Client: Which surface of the target does this binder cover?

Consultant: A mostly helical face of a Streptomyces TetR family transcriptional regulator, with a hydrophobic middle and polar and charged side chains along the edges. The structures and outcomes we discuss are all computed predictions, untested by experiment.

Client: Here is the target: MHAAFGPPRCRGATTLPDEEARAAAAASLDVLREAARGCVEAGVLRPDADVDEITDTLWAAAHGVISLERGGHFPDGRGERRFRTLTRAAVNAFLP

And the starting minibinder, 69 residues long: MTEEEKKAYRANLYMAAAYNAAVDLGASEKQIKKIEEKFKEFKENGKPTYEDPEDIGFEILDIIEEENQ

Modelled complex:
Amino acid sequence: MHAAFGPPRCRGATTLPDEEARAAAAASLDVLREAARGCVEAGVLRPDADVDEITDTLWAAAHGVISLERGGHFPDGRGERRFRTLTRAAVNAFLP
Amino acid sequence: MTEEEKKAYRANLYMAAAYNAAVDLGASEKQIKKIEEKFKEFKENGKPTYEDPEDIGFEILDIIEEENQ
């Protein structure tokens, strides 16, 4: 039995929904990575920034806010404000 | 690069982050289609004139909340 972070790998569980979910997540992560790469190449973010680090940072920020919002942990309107604050802070870490 | 161009790059980045999070958290096909329509509107309407580029992320959150009822 594995208790590691990340998608658990169930013993003997191989289904098309799992493959489709992983493919969709990978494709959407590629969209985010290319957006981050574009920012670096255009000079919106500093040119020596690690595109993968930007990607992971923004992913974690958005994921955290959206998961908590879906869980009902934010009063009306605060999930949006937290998204704004967190993503802005994440991007600011990579500004030139 | 103009300030409007910089805002467009940031808005696209925030939208892509929200999109990825929604997919990763199991957004429905309907929610994903609505989100993809927002990407298309963003591209077709030219670079956005958003006062605050983070505002595009709010539209993604609204789509997610709408489906949770």
């Amino acid at each position: 039995m594995h208790a590691a972070f990340g998608p658990p790998r169930c013993r003997g569980a191989t289904t098309l929904p799992d493959e489709e979910a992983r493919a969709a997540a990978a494709a959407s992560l590629d969209v985010l990575r290319e957006a981050a790469r574009g920012c670096v190449e255009a000079g919106v973010l500093r040119p020596d920034a690690d595109v993968d680090e930007i990607t992971d940072t923004l992913w974690a920020a958005a994921h955290g806010v959206i998961s908590l919002e879906r869980g009902g942990h934010f009063p009306d309107g605060r999930g949006e404000r937290r998204f704004r604050t967190l993503t802005r802070a994440a991007v600011n870490a990579f500004l030139p | 690069m103009t300030e409007e161009e910089k805002k467009a790059y940031r808005a696209n980045l925030y939208m892509a982050a929200a999109y990825n999070a929604a997919v990763d958290l199991g957004a429905s096909e309907k929610q994903i289609k609505k989100i993809e329509e927002k990407f298309k509107e963003f591209k077709e309407n030219g670079k956005p004139t958003y006062e605050d580029p983070e505002d595009i992320g709010f539209e993604i959150l609204d789509i997610i909340e709408e489906e949770n009822q």

How do they fit together?

Consultant: Binder helix 1 lies across target L32, L58 and A62, while helix 3 meets target I66, F83 and R84. Mutations always name binder residues, and the partners they touch are the target's. Each design is compared with its parent, the best design so far.

Client: What happens with K6R and N20A? K6 grazes target V44, while N20 hydrogen-bonds to S28 and touches L29 and W59.

Consultant: This design ranks better and becomes the parent. A20 loses the hydrogen bond but sits against target S28, L29 and L32, and binder D24 gains contact with W59. R6 still only grazes V44. A small, helix-favoring alanine may seat better here, though neither mutation is tested alone.

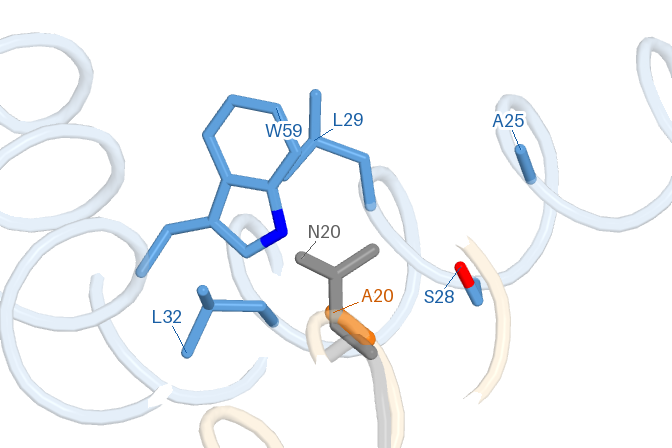
N20A beside target S28, L29, L32 and W59, with the old side chain gray, the new one orange and target residues blue. Throughout, dashed lines are the polar contacts of just the one model drawn; the discussion ignores those that don't recur across predictions.

Client: What about G57A and F58L? G57 hardly reaches target F83, and F58 rests on E80 and R84.

Consultant: Predicted binding is essentially unchanged, so the parent stays. Both new side chains touch target F83, and the leucine keeps E80, but binder Y14 loses F83. The gains and losses may cancel.

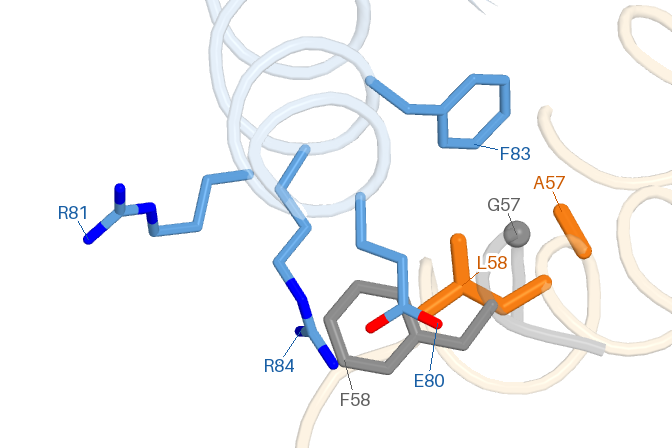
G57A and F58L near target E80, F83 and R84.

Client: And A17V, A20I and A27Y? A17 touches target L32 and L58, A20 touches S28, L29 and L32, and A27 skims R70.

Consultant: That ranks far worse. V17 adds target F83, I20 adds W59, and Y27 hydrogen-bonds to R70, yet binder Y14 and A18 lose hydrophobic contacts. Bulkier, beta-branched side chains may keep helix 1 from seating closely.

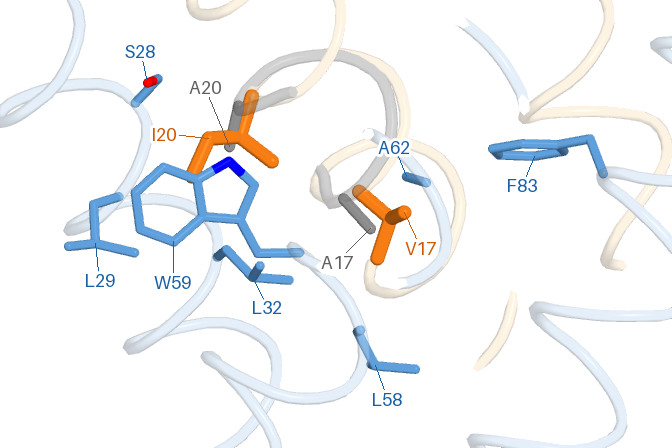
A17V and A20I among target S28, L32, L58 and W59.

Client: How do N12L, Y14E and E54A fare? N12 brushes target A35, Y14 contacts L58, F83, T87 and V91, and E54 touches R84 and forms a salt bridge with R88.

Consultant: Predicted binding is reduced. E14 keeps only target T87, A54 keeps only R84, and L12 remains marginal. Putting a charge beside a hydrophobic patch and removing a salt bridge could both contribute.

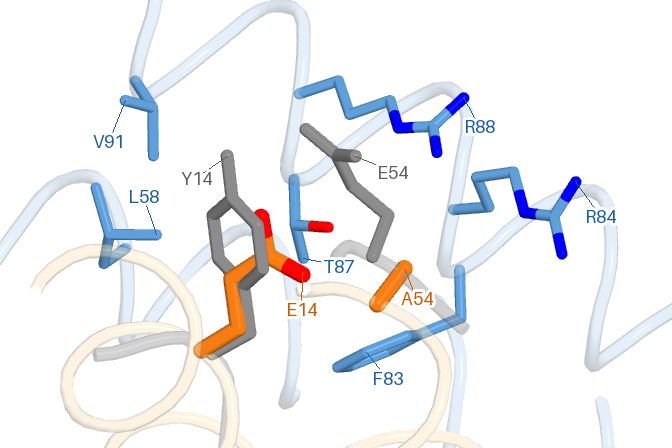
Y14E and E54A with target R84, T87, R88 and V91.

Client: What of L61D and N68E? L61 lies against target I66, E80 and F83, and N68 has no steady partner.

Consultant: The design is predicted to bind worse. D61 gives up that packing and puts a negative charge near target E80, while E68 stays unengaged. Lost hydrophobic contact plus repulsion is the likely cost.

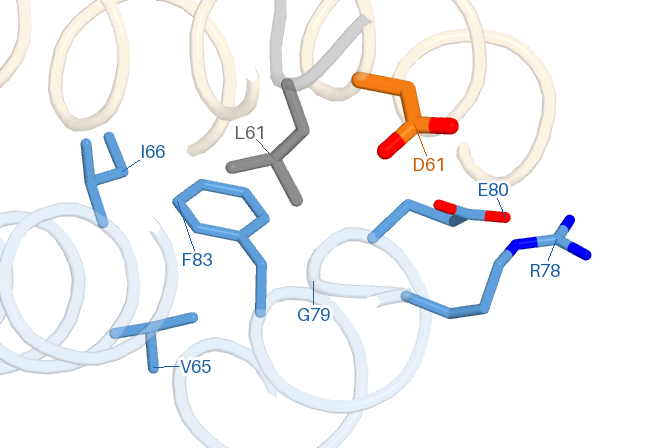
L61D near target I66, E80 and F83.

Client: Suppose we take E36Q, L61V and I64F. E36 has no stable contact, L61 meets target I66, E80 and F83, and I64 meets I66 and R70.

Consultant: Predicted binding is improved, and all three carry forward. V61 keeps target I66 and F83, F64 keeps I66 and R70, and Q36 stays free. Binder F58 also gains F83. The resized hydrophobic pair may fit better around target I66, but the contacts single out no one mutation.

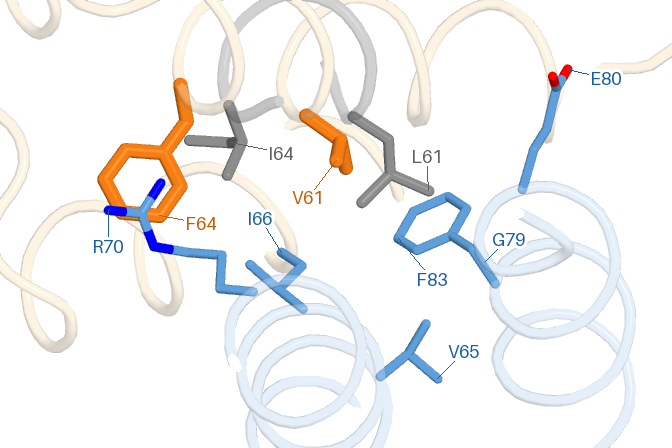
L61V and I64F against target I66, R70 and F83.

Client: What do L25Q, E29P and E65L do? L25 touches target H63, I66 and S67, E29 has no steady partner, and E65 only brushes I66, E69 and R70.

Consultant: This ranks better and is the new parent. Q25 hydrogen-bonds to target H63, S67 and R70 while still touching I66. L65 rests against E69 and R70, and P29 makes no steady contact. Glutamine plausibly satisfies this polar patch, and removing an acid near target E69 may also help.

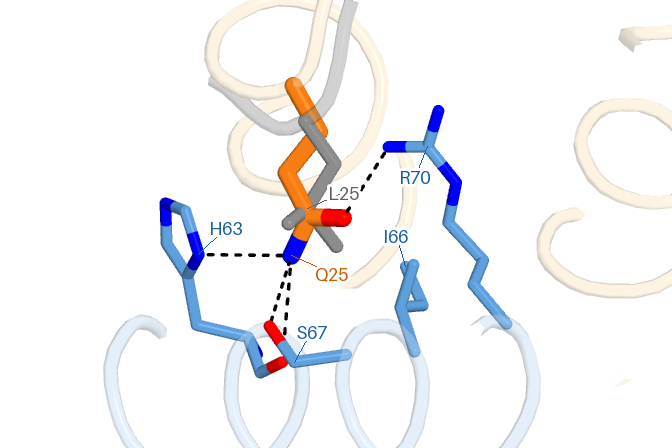
L25Q among target H63, I66, S67 and R70.

Client: And Y19F, G57A and F58L on this parent? Y19 touches target S28 and V31, G57 grazes F83, and F58 covers G79, E80 and F83.

Consultant: The ranking is about the same, so none is kept. F19 loses target V31, A57 touches F83, and the leucine trades G79 for R84. Again, this helix 3 pair seems to rearrange contacts without net benefit.

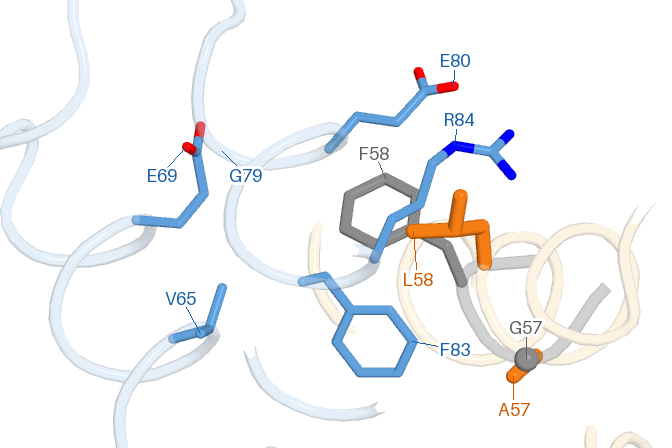
G57A and F58L beside target G79, E80, F83 and R84.

Client: What about L13Y, A16P and F64V? L13 contacts target A35, A36, C39 and L58, A16 contacts V31 and L32, and F64 contacts I66 and R70.

Consultant: By the model, it is far less likely to bind. Y13 reaches additional partners and P16 keeps alanine's, but V64 barely reaches the target, and binder A17, Y19 and A20 each lose contact. Proline may distort helix 1, though the other mutations could share the blame.

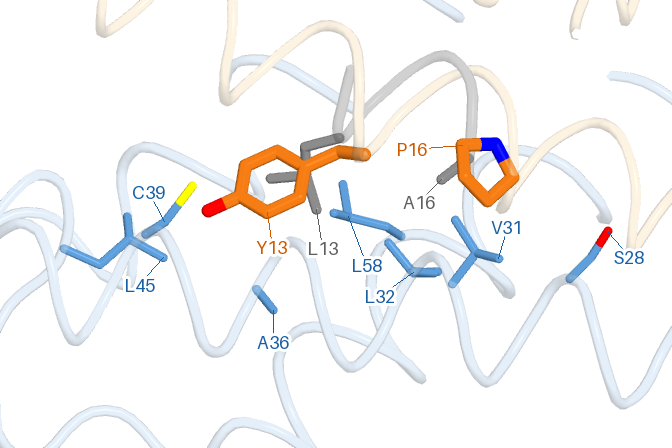
L13Y and A16P near target V31, L32, C39 and L58.

Client: How about A17F and E54Q? A17 sits on target L32 and L58, and E54 touches R84 and pairs with R88.

Consultant: It ranks worse. F17 extends to target A62, F83 and T87, while binder Y14 loses target L58. Q54 swaps the salt bridge for hydrogen bonds. Crowding or the lost charge pair may outweigh the added contacts.

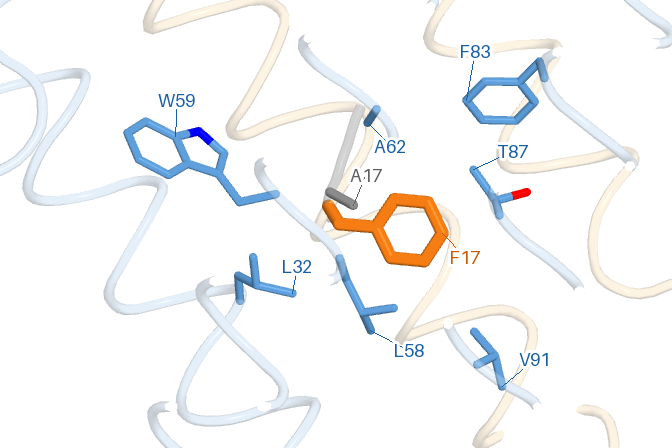
A17F among target L32, L58, A62, F83 and T87.

Client: And Y9M with F58L? Y9 lies on target G38, C39, A42 and V44, and F58 on G79, E80 and F83.

Consultant: Predicted binding is about unchanged, and the parent stands. M9 covers the same partners, and the leucine again exchanges target G79 for R84. Neither site appears to require an aromatic ring.

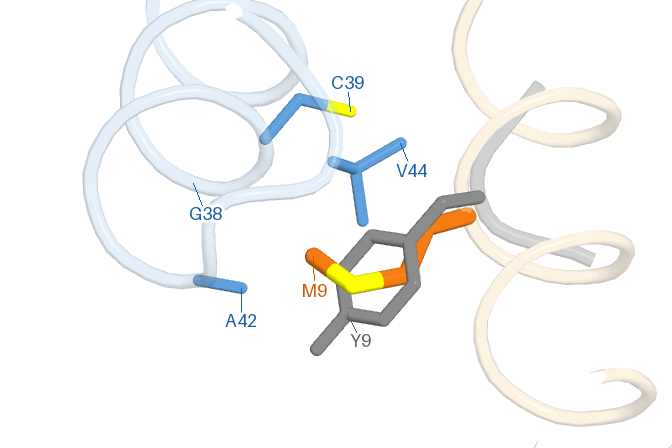
Y9M against target G38, C39, A42 and V44.

Client: What comes of Y14L, A16R and Q25L? Y14 touches target L58, T87 and V91, A16 touches V31 and L32, and Q25 bonds to H63, S67 and R70.

Consultant: This ranks about level with the parent, which stays. L14 keeps only target T87, R16 keeps alanine's partners, and L25 retains packing and a backbone bond to R70 but no side-chain hydrogen bonds. The contacts don't explain why these losses cost so little, and they caution against crediting glutamine alone earlier.

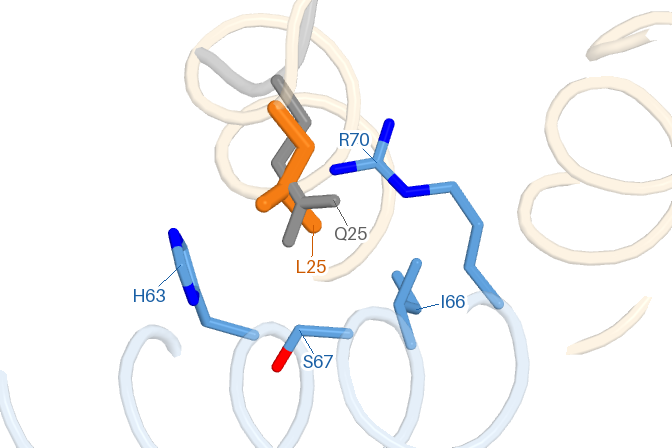
Q25L beside target H63, I66, S67 and R70.

Client: What if Q25L comes with Y9A and F58I? Q25 has those same bonds, Y9 covers the patch around target C39 and V44, and F58 covers G79, E80 and F83.

Consultant: Predicted binding is greatly reduced. A9 scarcely reaches its patch, binder M1 loses V44, L25 lacks the side-chain bonds, and I58 trades G79 for R84. Since leucine is tolerated at binder position 58, isoleucine's beta branch may be unfavorable, or several losses may add up.

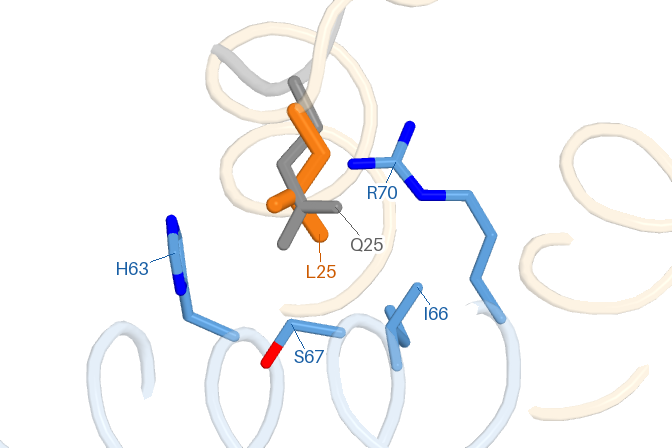
Q25L with target H63, I66, S67 and R70 around it.

Client: What about A17L, A22K and K30R? A17 meets target L32 and L58, A22 skims I66, and K30 has no lasting contact.

Consultant: The design is predicted to bind far worse. L17 adds target A62 and T87, K22 sits near the likewise positive R70, and R30 stays free. Binder A20 loses its backbone hydrogen bond to W59. Crowding and charge repulsion are both plausible causes.

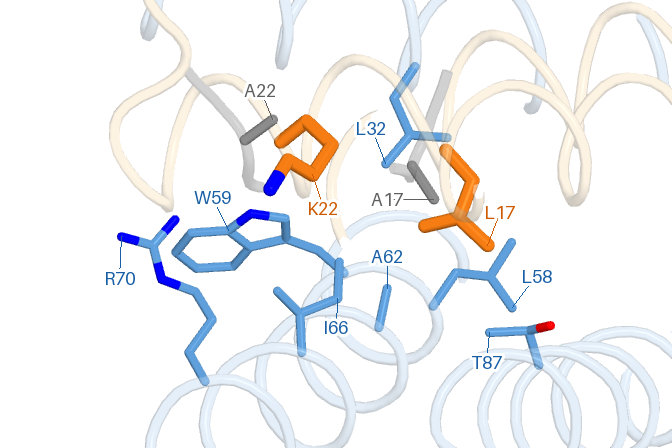
A17L and A22K near target L32, L58, A62 and R70.

Client: And R6H, A21F and F58V? R6 grazes target G43 and V44, A21 sits on A62 and H63, and F58 on G79, E80 and F83.

Consultant: It ranks far worse. H6 touches target V44, F21 adds I66, and V58 trades G79 for R84. Binder A20 loses its hydrogen bond to W59, and Q25 its bond to the H63 backbone. The new ring may wedge helix 1 away, though position 58 also acquires a beta branch again.

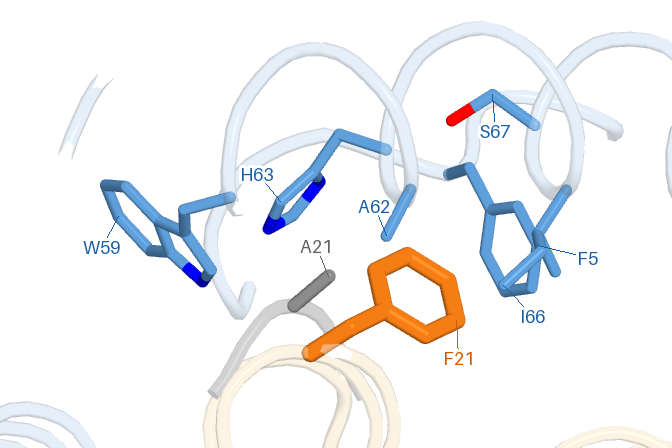
A21F among target W59, A62, H63 and I66.

Client: How do Y9A and Y14L fare together? Y9 covers target G38, C39, A42 and V44, and Y14 covers L58, T87 and V91.

Consultant: Predicted binding is roughly unchanged, and the parent remains. A9 keeps only target V44, and L14 only T87. Both tyrosines seem dispensable, which shifts suspicion for the earlier Y9A design toward F58I or the combination.

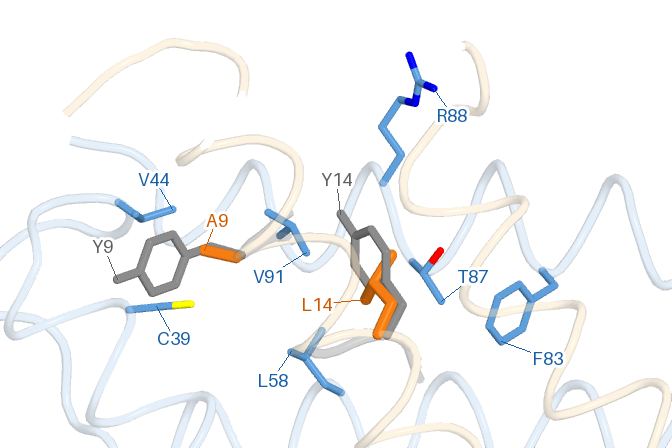
Y9A and Y14L beside target C39, V44, T87 and V91.

Client: Which design is best overall?

Consultant: The one carrying K6R, N20A, L25Q, E29P, E36Q, L61V, I64F and E65L. It ranks far better than the start, and its interface is predicted with confidence.

Its sequence is: MTEEERKAYRANLYMAAAYAAAVDQGASPKQIKKIQEKFKEFKENGKPTYEDPEDIGFEIVDIFLEENQ

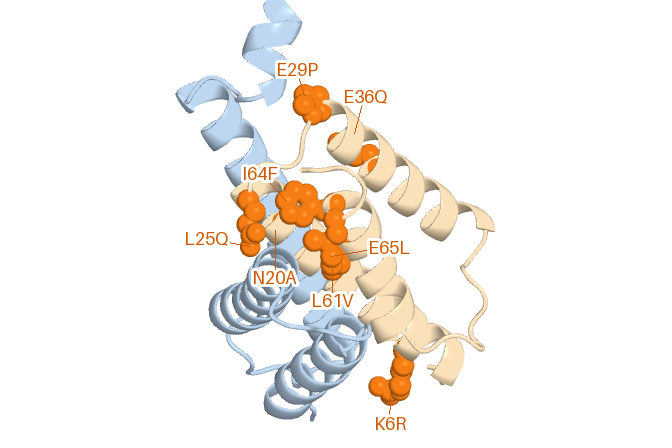
The final complex, with the target pale blue, the binder pale orange and side chains that differ from the start as orange spheres.

Client: So what does this target want from a binder?

Consultant: The predictions favor a closely seated helix 1, with binder L13 on the hydrophobic face and alanines at 17, 20 and 21. Every design enlarging one of those alanines ranks worse, though always alongside other mutations. Near target H63, the favored designs have binder D24 and either glutamine or leucine at 25. Binder positions 9 and 14 tolerate smaller nonpolar side chains.

On helix 3, the predictions favor phenylalanine or leucine at 58 and hydrophobic residues at 61, 64 and 65, with acidic binder D52, E54 and D55 facing target R84 and R88. They argue against proline within helix 1, an acid at binder 14 or 61, added positive charge beside target R70 and, more tentatively, beta branching at binder 58.